Researcher: The target is a bacterial ASCH domain-containing protein.

Target sequence: MKQATSPSVWWFEKNKEELPKVGDIAIVTDWNGNPKAIIRTTKVEIVKYKDITPEYAQLEGEGNKTLEYWKKVHWDYYTEEMNKFGEKPNEEMKIVCEYFETIW

Starting minibinder: MARIIIIRIREKDDEDDEADVELVDVEADGNRLSLKFRVRTPDGREHNLQIKVVISADDADAKVEVEISDDGDVEVEVVEGGDRFRLEVILRR

Here is the predicted structure of the unmutated complex.
């Protein structure tokens, strides 16, 4: 079960959004706007990409839950986002480790 | 792309997130969602909030319409950035 998500600090800065805070309630929708889940943020940590641990990758639960898979998917994801602004990810970039529980 | 609607419930002039927020009811009907929250602030006050959200999407755009029940003790700010909508629900003392 997915229990965390990992947006970059870069994304929040670029979009002028505040970082997640513990207690935030999030409604997650599909493409058509239909609610699919409601989650509550339980912990927020800022961690450098290079310092992401295998334990965190397993907790986030993407793919086969390995750090190797986590790094590949997230590097590609950050690359795609940052390239739109002529920027590139790097190993020192800050990642928001946003932990949550599904409440609906 | 899916949208994420963040609901942040806090007291006015309080940057901490110490309020105890409990989701006590959810009614969903298509793109319409009605949420009921019980909120207890650190000073012991209790608030019962109903937040209705209509999440509409068309070709390139998604829109969120929000209605909060008639509680005169509440201010609402809507902040939009990127793929997220953030509702600041501010409880007055």
């Amino acid at each position: 079960m997915k229990q965390a998500t990992s947006p970059s600090v870069w994304w929040f800065e670029k979009n002028k959004e505040e970082l997640p805070k513990v207690g935030d309630i999030a409604i997650v929708t599909d493409w058509n706007g239909n609610p699919k889940a409601i989650i509550r943020t339980t912990k927020v940590e800022i961690v450098k990409y290079k310092d992401i641990t295998p334990e965190y990758a397993q907790l986030e639960g993407e793919g086969n839950k390995t750090l190797e898979y986590w790094k590949k998917v997230h590097w590609d994801y950050y690359t795609e986002e940052m390239n739109k602004f002529g920027e590139k990810p790097n190993e020192e970039m800050k990642i928001v480790c946003e932990y949550f529980e599904t409440i609906w | 792309m899916a949208r994420i609607i963040i609901i942040r419930i806090r007291e006015k002039d309080d940057e901490d997130d110490e309020a105890d927020v409990e989701l006590v009811d959810v009614e969903a009907d298509g793109n319409r969602l009605s949420l009921k929250f019980r909120v207890r602030t650190p000073d012991g006050r209790e608030h019962n909030l109903q937040i209705k959200v209509v999440i509409s999407a068309d070709d390139a755009d998604a829109k969120v319409e929000v209605e909060i029940s008639d509680d005169g003790d509440v201010e609402v700010e809507v902040v939009e950035g990127g793929d997220r909508f953030r509702l600041e629900v501010i409880l007055r003392r």

Modeller: All structures and binding outcomes here are computed, not measured.

Researcher: Would the binder variant p.Arg8Gln + p.Gly30Leu + p.Leu35Gln bind better or worse than the starting baseline?

Modeller: Far worse, by prediction, so the baseline stays. Binder Arg8 forms salt bridges with target Glu18 and Asp24, and binder Leu35 rests against target Ile27. Glutamine removes the charge from one and makes the other polar. Either could hurt, but the variant has no reliable pose, and Leu30 cannot be cleared of blame.

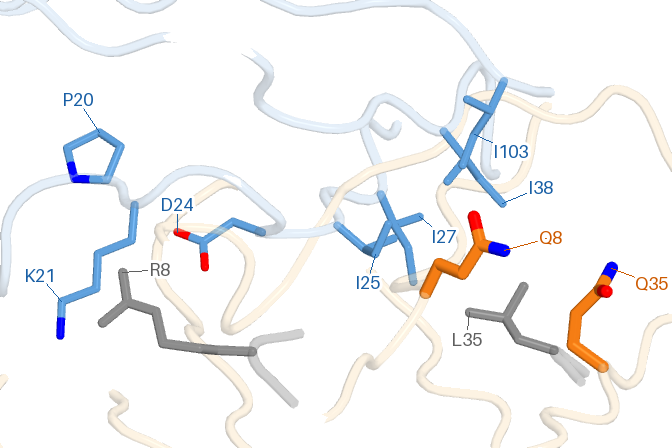
The p.Arg8Gln + p.Leu35Gln mutations are laid onto the earlier pose near target Lys21, Asp24 and Ile27, with old side chains gray, new ones orange and target residues blue. Dashes in these pictures mark polar contacts in a single prediction; the text goes by what most predictions agree on, which may be fewer bonds.

Researcher: Where does p.Asn31Thr + p.Ile55Lys + p.Gly81Tyr land relative to the baseline?

Modeller: On par in the predictions, and ties are not carried forward. Binder Tyr81 covers target Trp11, Asn15 and Glu17, which glycine only grazes, but Lys55 loosens the binder's contact with target Gly33, and its Thr31 stays peripheral. Gains and losses may cancel.

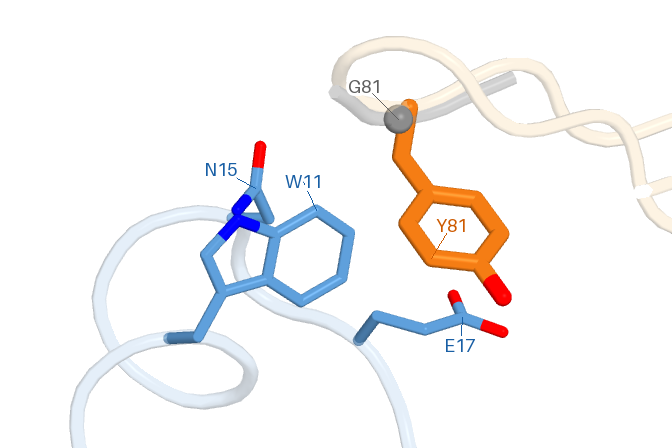
The p.Gly81Tyr mutation appears with target Trp11, Asn15 and Glu17.

Researcher: I'm deciding whether to order p.Gly81Ala. Does it bind better or worse?

Modeller: Better; predicted binding improves, and this becomes the baseline. The added methyl group, on the binder's sixth strand, settles against target Trp11 and Asn15. It probably fills a small gap, and alanine may also steady the strand, being less flexible than glycine.

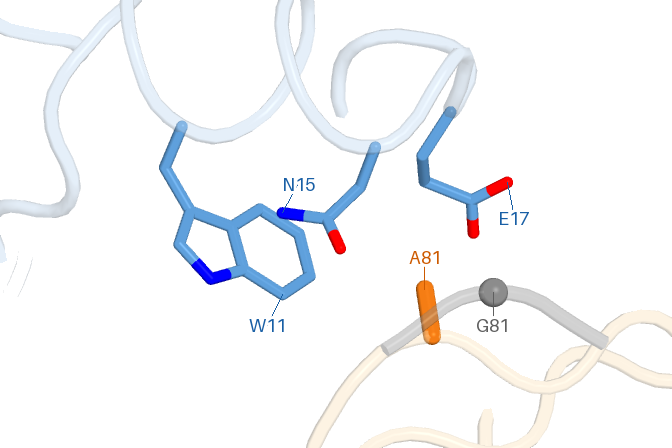
The p.Gly81Ala mutation appears with target Trp11, Asn15 and Glu17.

Researcher: Explain what p.Ala60Gln does to binding.

Modeller: It leaves predicted binding unchanged. Neither side chain in this binder loop keeps a lasting contact with the target, and the shifts elsewhere bring no net benefit.

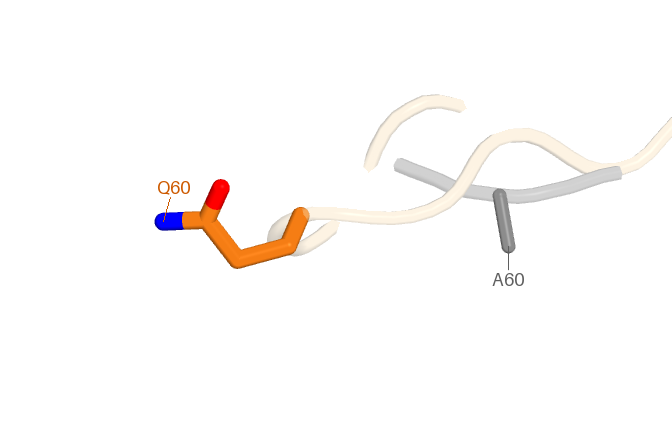
The p.Ala60Gln site is shown with the old binder laid onto the new pose and no target residue close enough to draw.

Researcher: True or false: p.Gly30Gln would outperform the baseline.

Modeller: False, the two are predicted to tie. Like glycine, glutamine in this binder loop only skims target Asn34 and Pro35. Binder Ala81 also eases off target Trp11 and Asn15, with no evident cost.

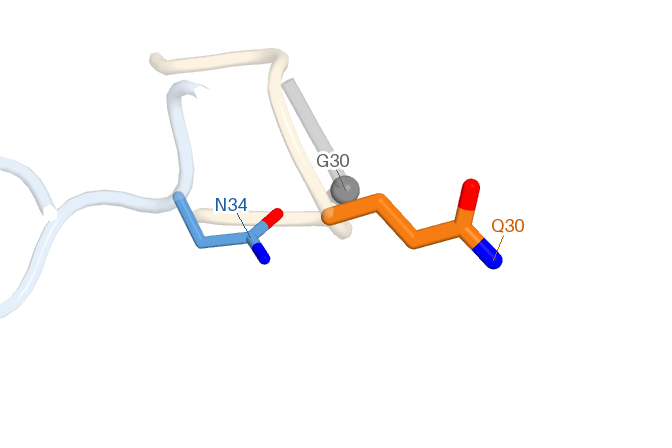
The p.Gly30Gln mutation is shown beside target Asn34.

Researcher: Would p.Val26Ile + p.Leu35Glu + p.Arg86Tyr bind better or worse?

Modeller: Far worse in the model, so it is dropped. Binder Ile26 keeps valine's contacts with target Ile38 and Trp104. Binder Glu35, however, puts a carboxylate against target Ile27 and Ile38, where shedding water is probably costly. Binder Tyr86 reaches target Trp11 but gives up arginine's salt bridge to target Glu17, and binder Arg8 loses its bridge to target Glu18. Both steps that make position 35 polar fare badly, though neither isolates it.

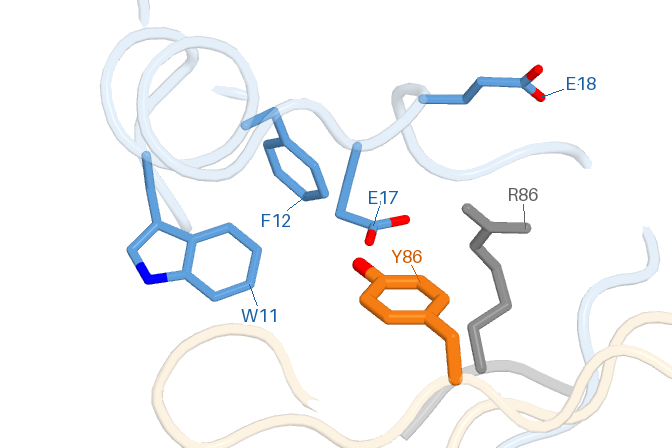
The p.Arg86Tyr mutation appears with target Trp11, Phe12, Glu17 and Glu18.

Researcher: Where does p.Ala2Ile + p.Gly30Gln land?

Modeller: Level with the baseline, as computed. Binder Ile2 merely brushes target Val28 and Thr29, and binder Gln30 does likewise at target Asn34 and Pro35. Both loop positions remain as marginal as before.

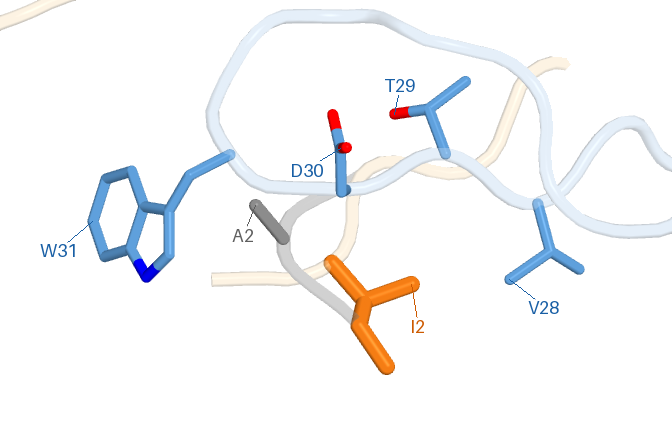
The p.Ala2Ile mutation is shown near target Val28 through Trp31.

Researcher: I'm considering ordering p.Arg3Ile + p.Ile5Val. Is it better or worse?

Modeller: Better; modelled binding improves, and both mutations join the baseline. They lie on the binder's first strand and preserve its backbone hydrogen bonds to target Thr29 and Ile27. Binder Ile3 adds packing against target Trp31, while the smaller Val5 still meets target Ile27. A strand-favoring, nonpolar side chain beside tryptophan plausibly helps, but this step does not separate the two mutations.

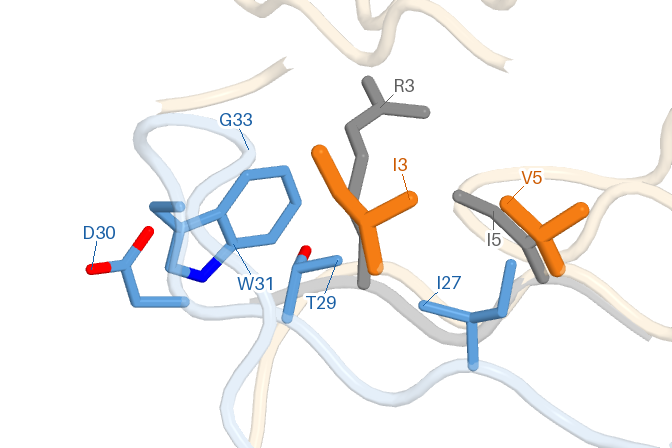
The p.Arg3Ile + p.Ile5Val mutations appear with target Ile27, Thr29 and Trp31.

Researcher: What does p.Val79Arg do to binding?

Modeller: Predicted binding is unchanged, so valine stays. It hardly reaches target Glu17, whereas arginine hydrogen-bonds to the backbone of target Asn15 and Lys16. Binder Ile3 loses its packing with target Trp31, however, which may offset the gain.

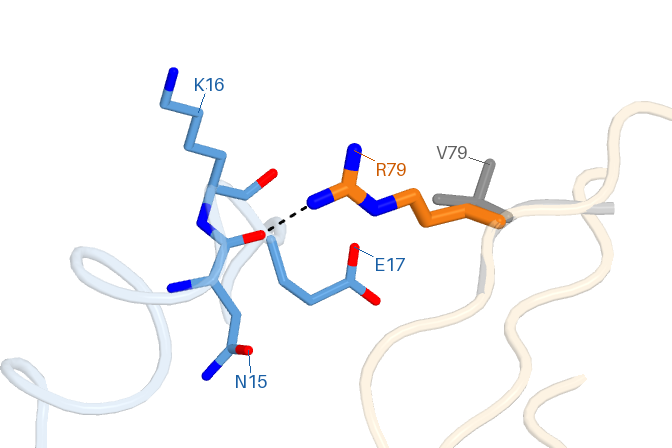
The p.Val79Arg mutation appears with target Asn15, Lys16 and Glu17.

Researcher: True or false: p.Met1Asp + p.Ala57Pro + p.Ala60Gln would beat the baseline.

Modeller: False, a tie is expected. Binder Asp1 gains contact with target Trp31, and binder Pro57 extends alanine's contact there to target Asn32 and Gly33. The binder's Gln60 stays free, while its Asp83 leaves target Trp31 and its Arg84 loses a salt bridge to target Glu17, perhaps an even trade.

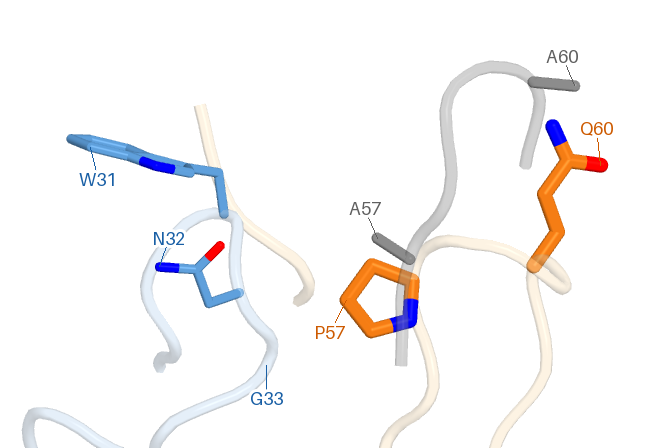
The p.Ala57Pro + p.Ala60Gln mutations appear with target Trp31, Asn32 and Gly33.

Researcher: Would p.Ile7Phe + p.Ile55Tyr + p.Ala81Asn bind better or worse?

Modeller: Worse, by prediction, and it is set aside. The binder's new rings touch more: Phe7 adds packing with target Ile25 and Ile27, and Tyr55 with target Ile27 and Pro35. Yet binder Asn81 loses target Asn15, and binder Ile3 and Asn31 lose contacts along the target's Trp31 to Asn34 loop. Extra bulk may disturb the fit, though no single mutation can be blamed.

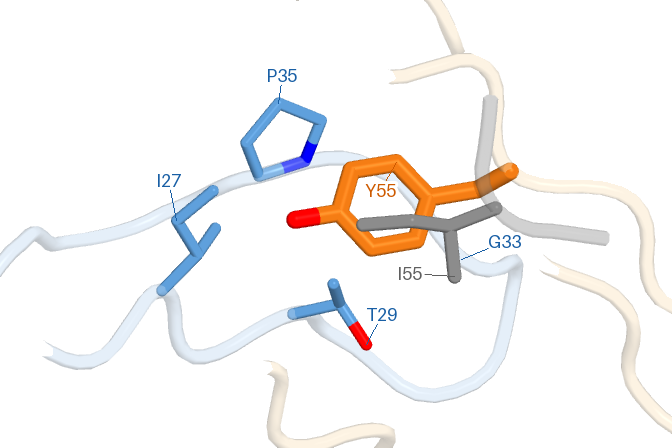
The p.Ile55Tyr mutation appears with target Ile27, Thr29, Gly33 and Pro35.

Researcher: Where does p.Ile3Leu + p.Ile55Leu + p.Asp83Glu land?

Modeller: Below the baseline in predicted binding, so it is not kept. Binder Leu3 retains its backbone bonds to target Thr29, but both it and binder Glu83 lose target Trp31. Binder Leu55 shifts from target Thr29 and Gly33 to Pro35. All three mutations conserve chemical character, suggesting that shape matters around this loop.

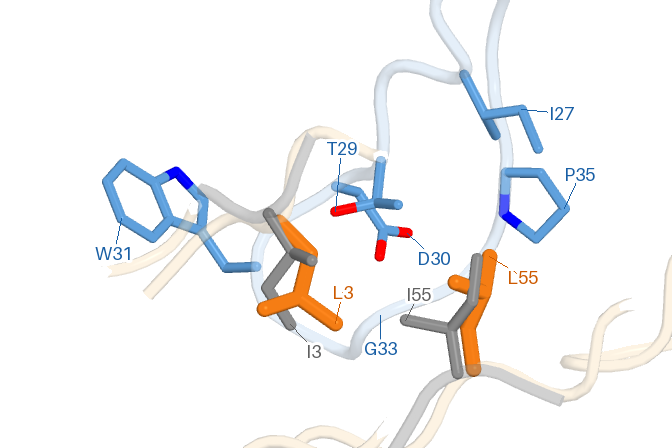
The p.Ile3Leu + p.Ile55Leu mutations appear with target Thr29, Trp31, Gly33 and Pro35.

Researcher: Before I order p.Ala2Phe + p.Lys63Ser, does it bind better or worse?

Modeller: Neither; it is predicted to be about the same. Binder Phe2 lies against target Val28, a contact alanine lacks, but apparently that is not enough here. Binder position 63 has no lasting target contact with either residue.

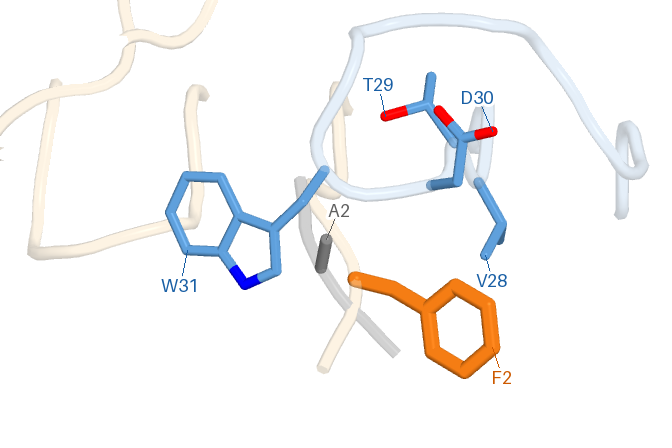
The p.Ala2Phe mutation is shown near target Val28 through Trp31.

Researcher: Explain what p.Ala57Pro does by itself.

Modeller: It leaves computed binding unchanged. Proline on the binder's fourth strand again adds target Asn32 and Gly33 to its contacts, but binder Ile3 slips off target Trp31, possibly exchanging one hold on the loop for another.

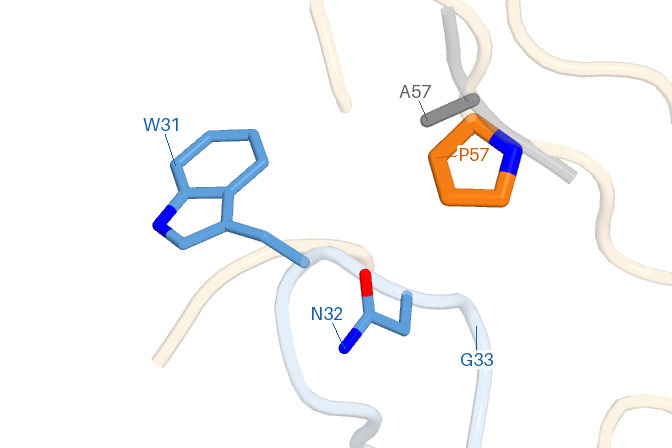
The p.Ala57Pro mutation appears with target Trp31, Asn32 and Gly33.

Researcher: True or false: p.Met1Asp + p.Ala2Tyr + p.Val79Arg would outperform the baseline.

Modeller: True, according to the prediction, and it becomes the baseline. Three loosely engaged or free binder positions now take hold. Asp1 meets target Trp31, and Tyr2 leans on target Val28, as does binder Ile4. Arg79 bonds to the backbone of target Asn15 and Lys16 and forms a salt bridge with target Glu17. Earlier, Arg79 ties alone, and Asp1 and an aromatic residue at position 2 each tie in other company, so the benefit may need the combination.

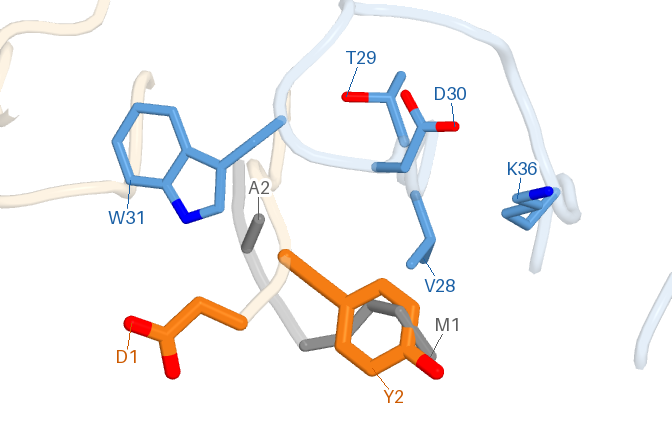
The p.Met1Asp + p.Ala2Tyr mutations appear with target Val28, Trp31 and Lys36.

Researcher: Would p.Ile6Val + p.Ala60Gln bind better or worse?

Modeller: Neither, in the model. Binder Val6 keeps isoleucine's contact with target Asp24, and binder Gln60, like alanine, only grazes target Trp31.

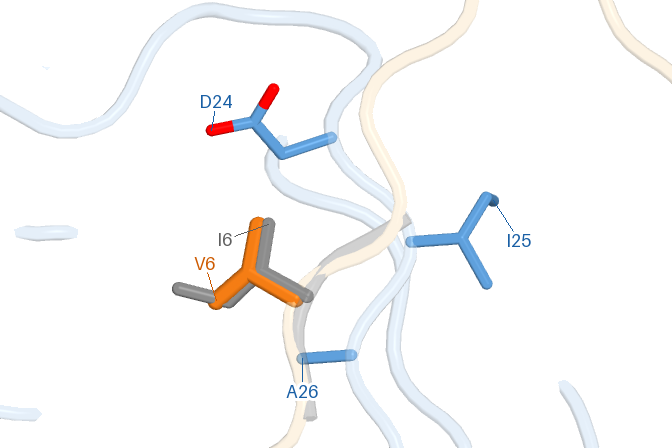
The p.Ile6Val mutation appears with target Asp24, Ile25 and Ala26.

Researcher: Where does p.Val21Leu + p.Ala57Pro + p.Ala60Gln land?

Modeller: Below the baseline, as predicted, so it is dropped. Binder Leu21 newly reaches target Ile25, while binder Pro57 trades target Trp31 for Asn32 and binder Gln60 drifts clear. Leu21 is the only untried mutation and might crowd the interface, but proline's lost tryptophan contact on this baseline could also be responsible.

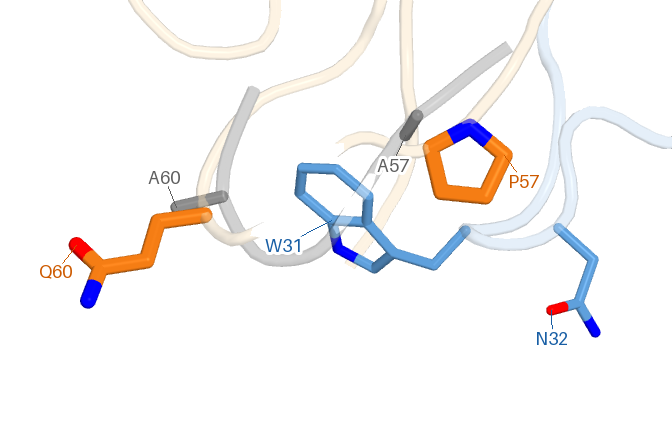
The p.Ala57Pro + p.Ala60Gln mutations appear with target Trp31 and Asn32.

Researcher: I might order p.Ile6Val + p.Val74Thr. Is it better or worse?

Modeller: Neither; expected binding is about the same. Binder Val6 again preserves the contact with target Asp24, so isoleucine's extra carbon seems dispensable. Binder position 74 stays off the interface either way.

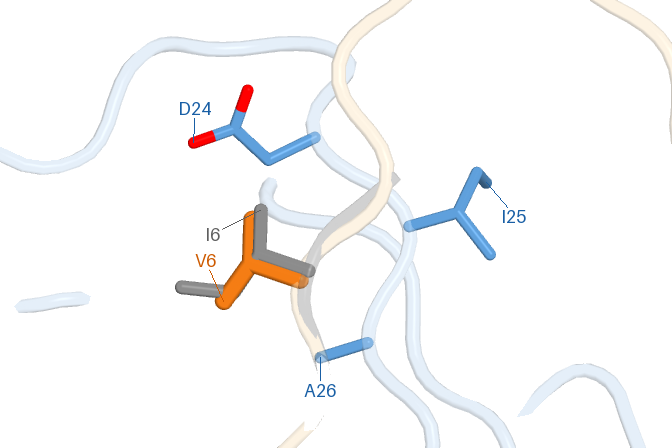
The p.Ile6Val mutation is shown beside target Asp24, Ile25 and Ala26.

Researcher: What does p.Ala81Leu do to binding?

Modeller: It leaves predicted binding unchanged, so alanine stays. Leucine keeps target Trp11 and Asn15 and also reaches Glu17. The site appears to accept a larger side chain without rewarding it.

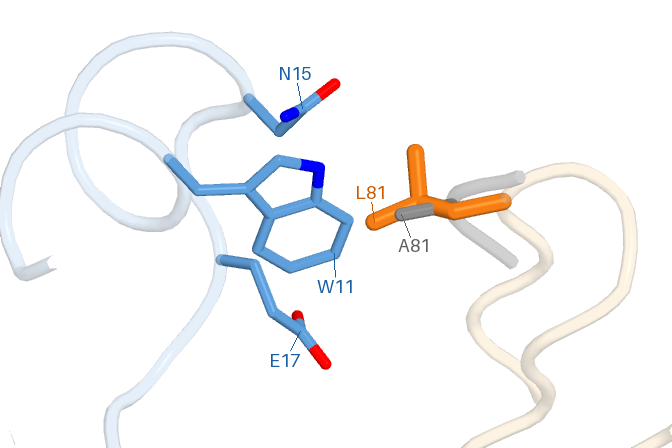
The p.Ala81Leu mutation appears with target Trp11, Asn15 and Glu17.

Researcher: Which design is best overall?

Modeller: The one carrying p.Met1Asp + p.Ala2Tyr + p.Arg3Ile + p.Ile5Val + p.Val79Arg + p.Gly81Ala. It has a confidently modelled interface and is predicted to bind far better than the start.

Its sequence: DYIIVIIRIREKDDEDDEADVELVDVEADGNRLSLKFRVRTPDGREHNLQIKVVISADDADAKVEVEISDDGDVEVEVREAGDRFRLEVILRR

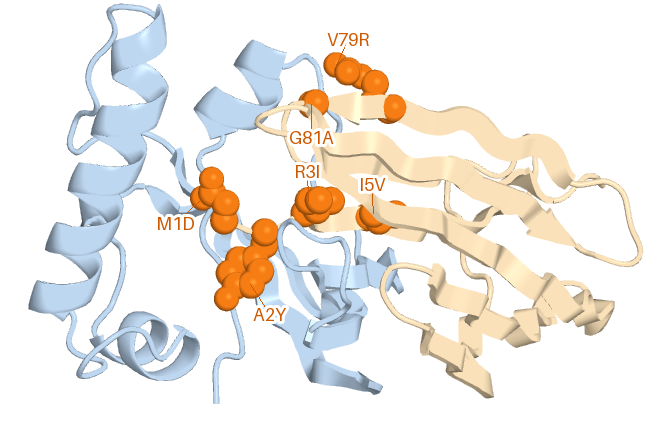
The whole final complex shows the target in pale blue, the binder in pale orange and side chains that differ from the start as orange spheres.

Researcher: What does this target want from a binder?

Modeller: The predictions favor a strand whose positions 3, 5 and 7 pair through the backbone with target Thr29, Ile27 and Ile25, carrying beta-branched isoleucine or valine. Beside it, nonpolar binder Leu23, Val26, Leu33, Leu35 and Phe37 cover the target patch of Ile25, Ile27, Pro35, Ile38, Ile103 and Trp104.

Around that core, they favor arginines at binder positions 8, 79 and 86 facing target Glu17, Glu18 and Asp24. Alanine suffices at binder position 81 against target Trp11 and Asn15. Binder Asp1, Ile3, Ala57 and Asp83 gather around target Trp31, with binder Tyr2 on target Val28 and binder Ile55 on target Thr29 and Gly33.

They argue against polar residues at binder position 35, removing the charge at 8 or 86, aromatic bulk at 7 and 55, and leucine at 3 and 55, although each warning comes from combined mutations. Added contacts often bring no predicted gain when existing ones loosen, particularly around the target's Trp31 loop.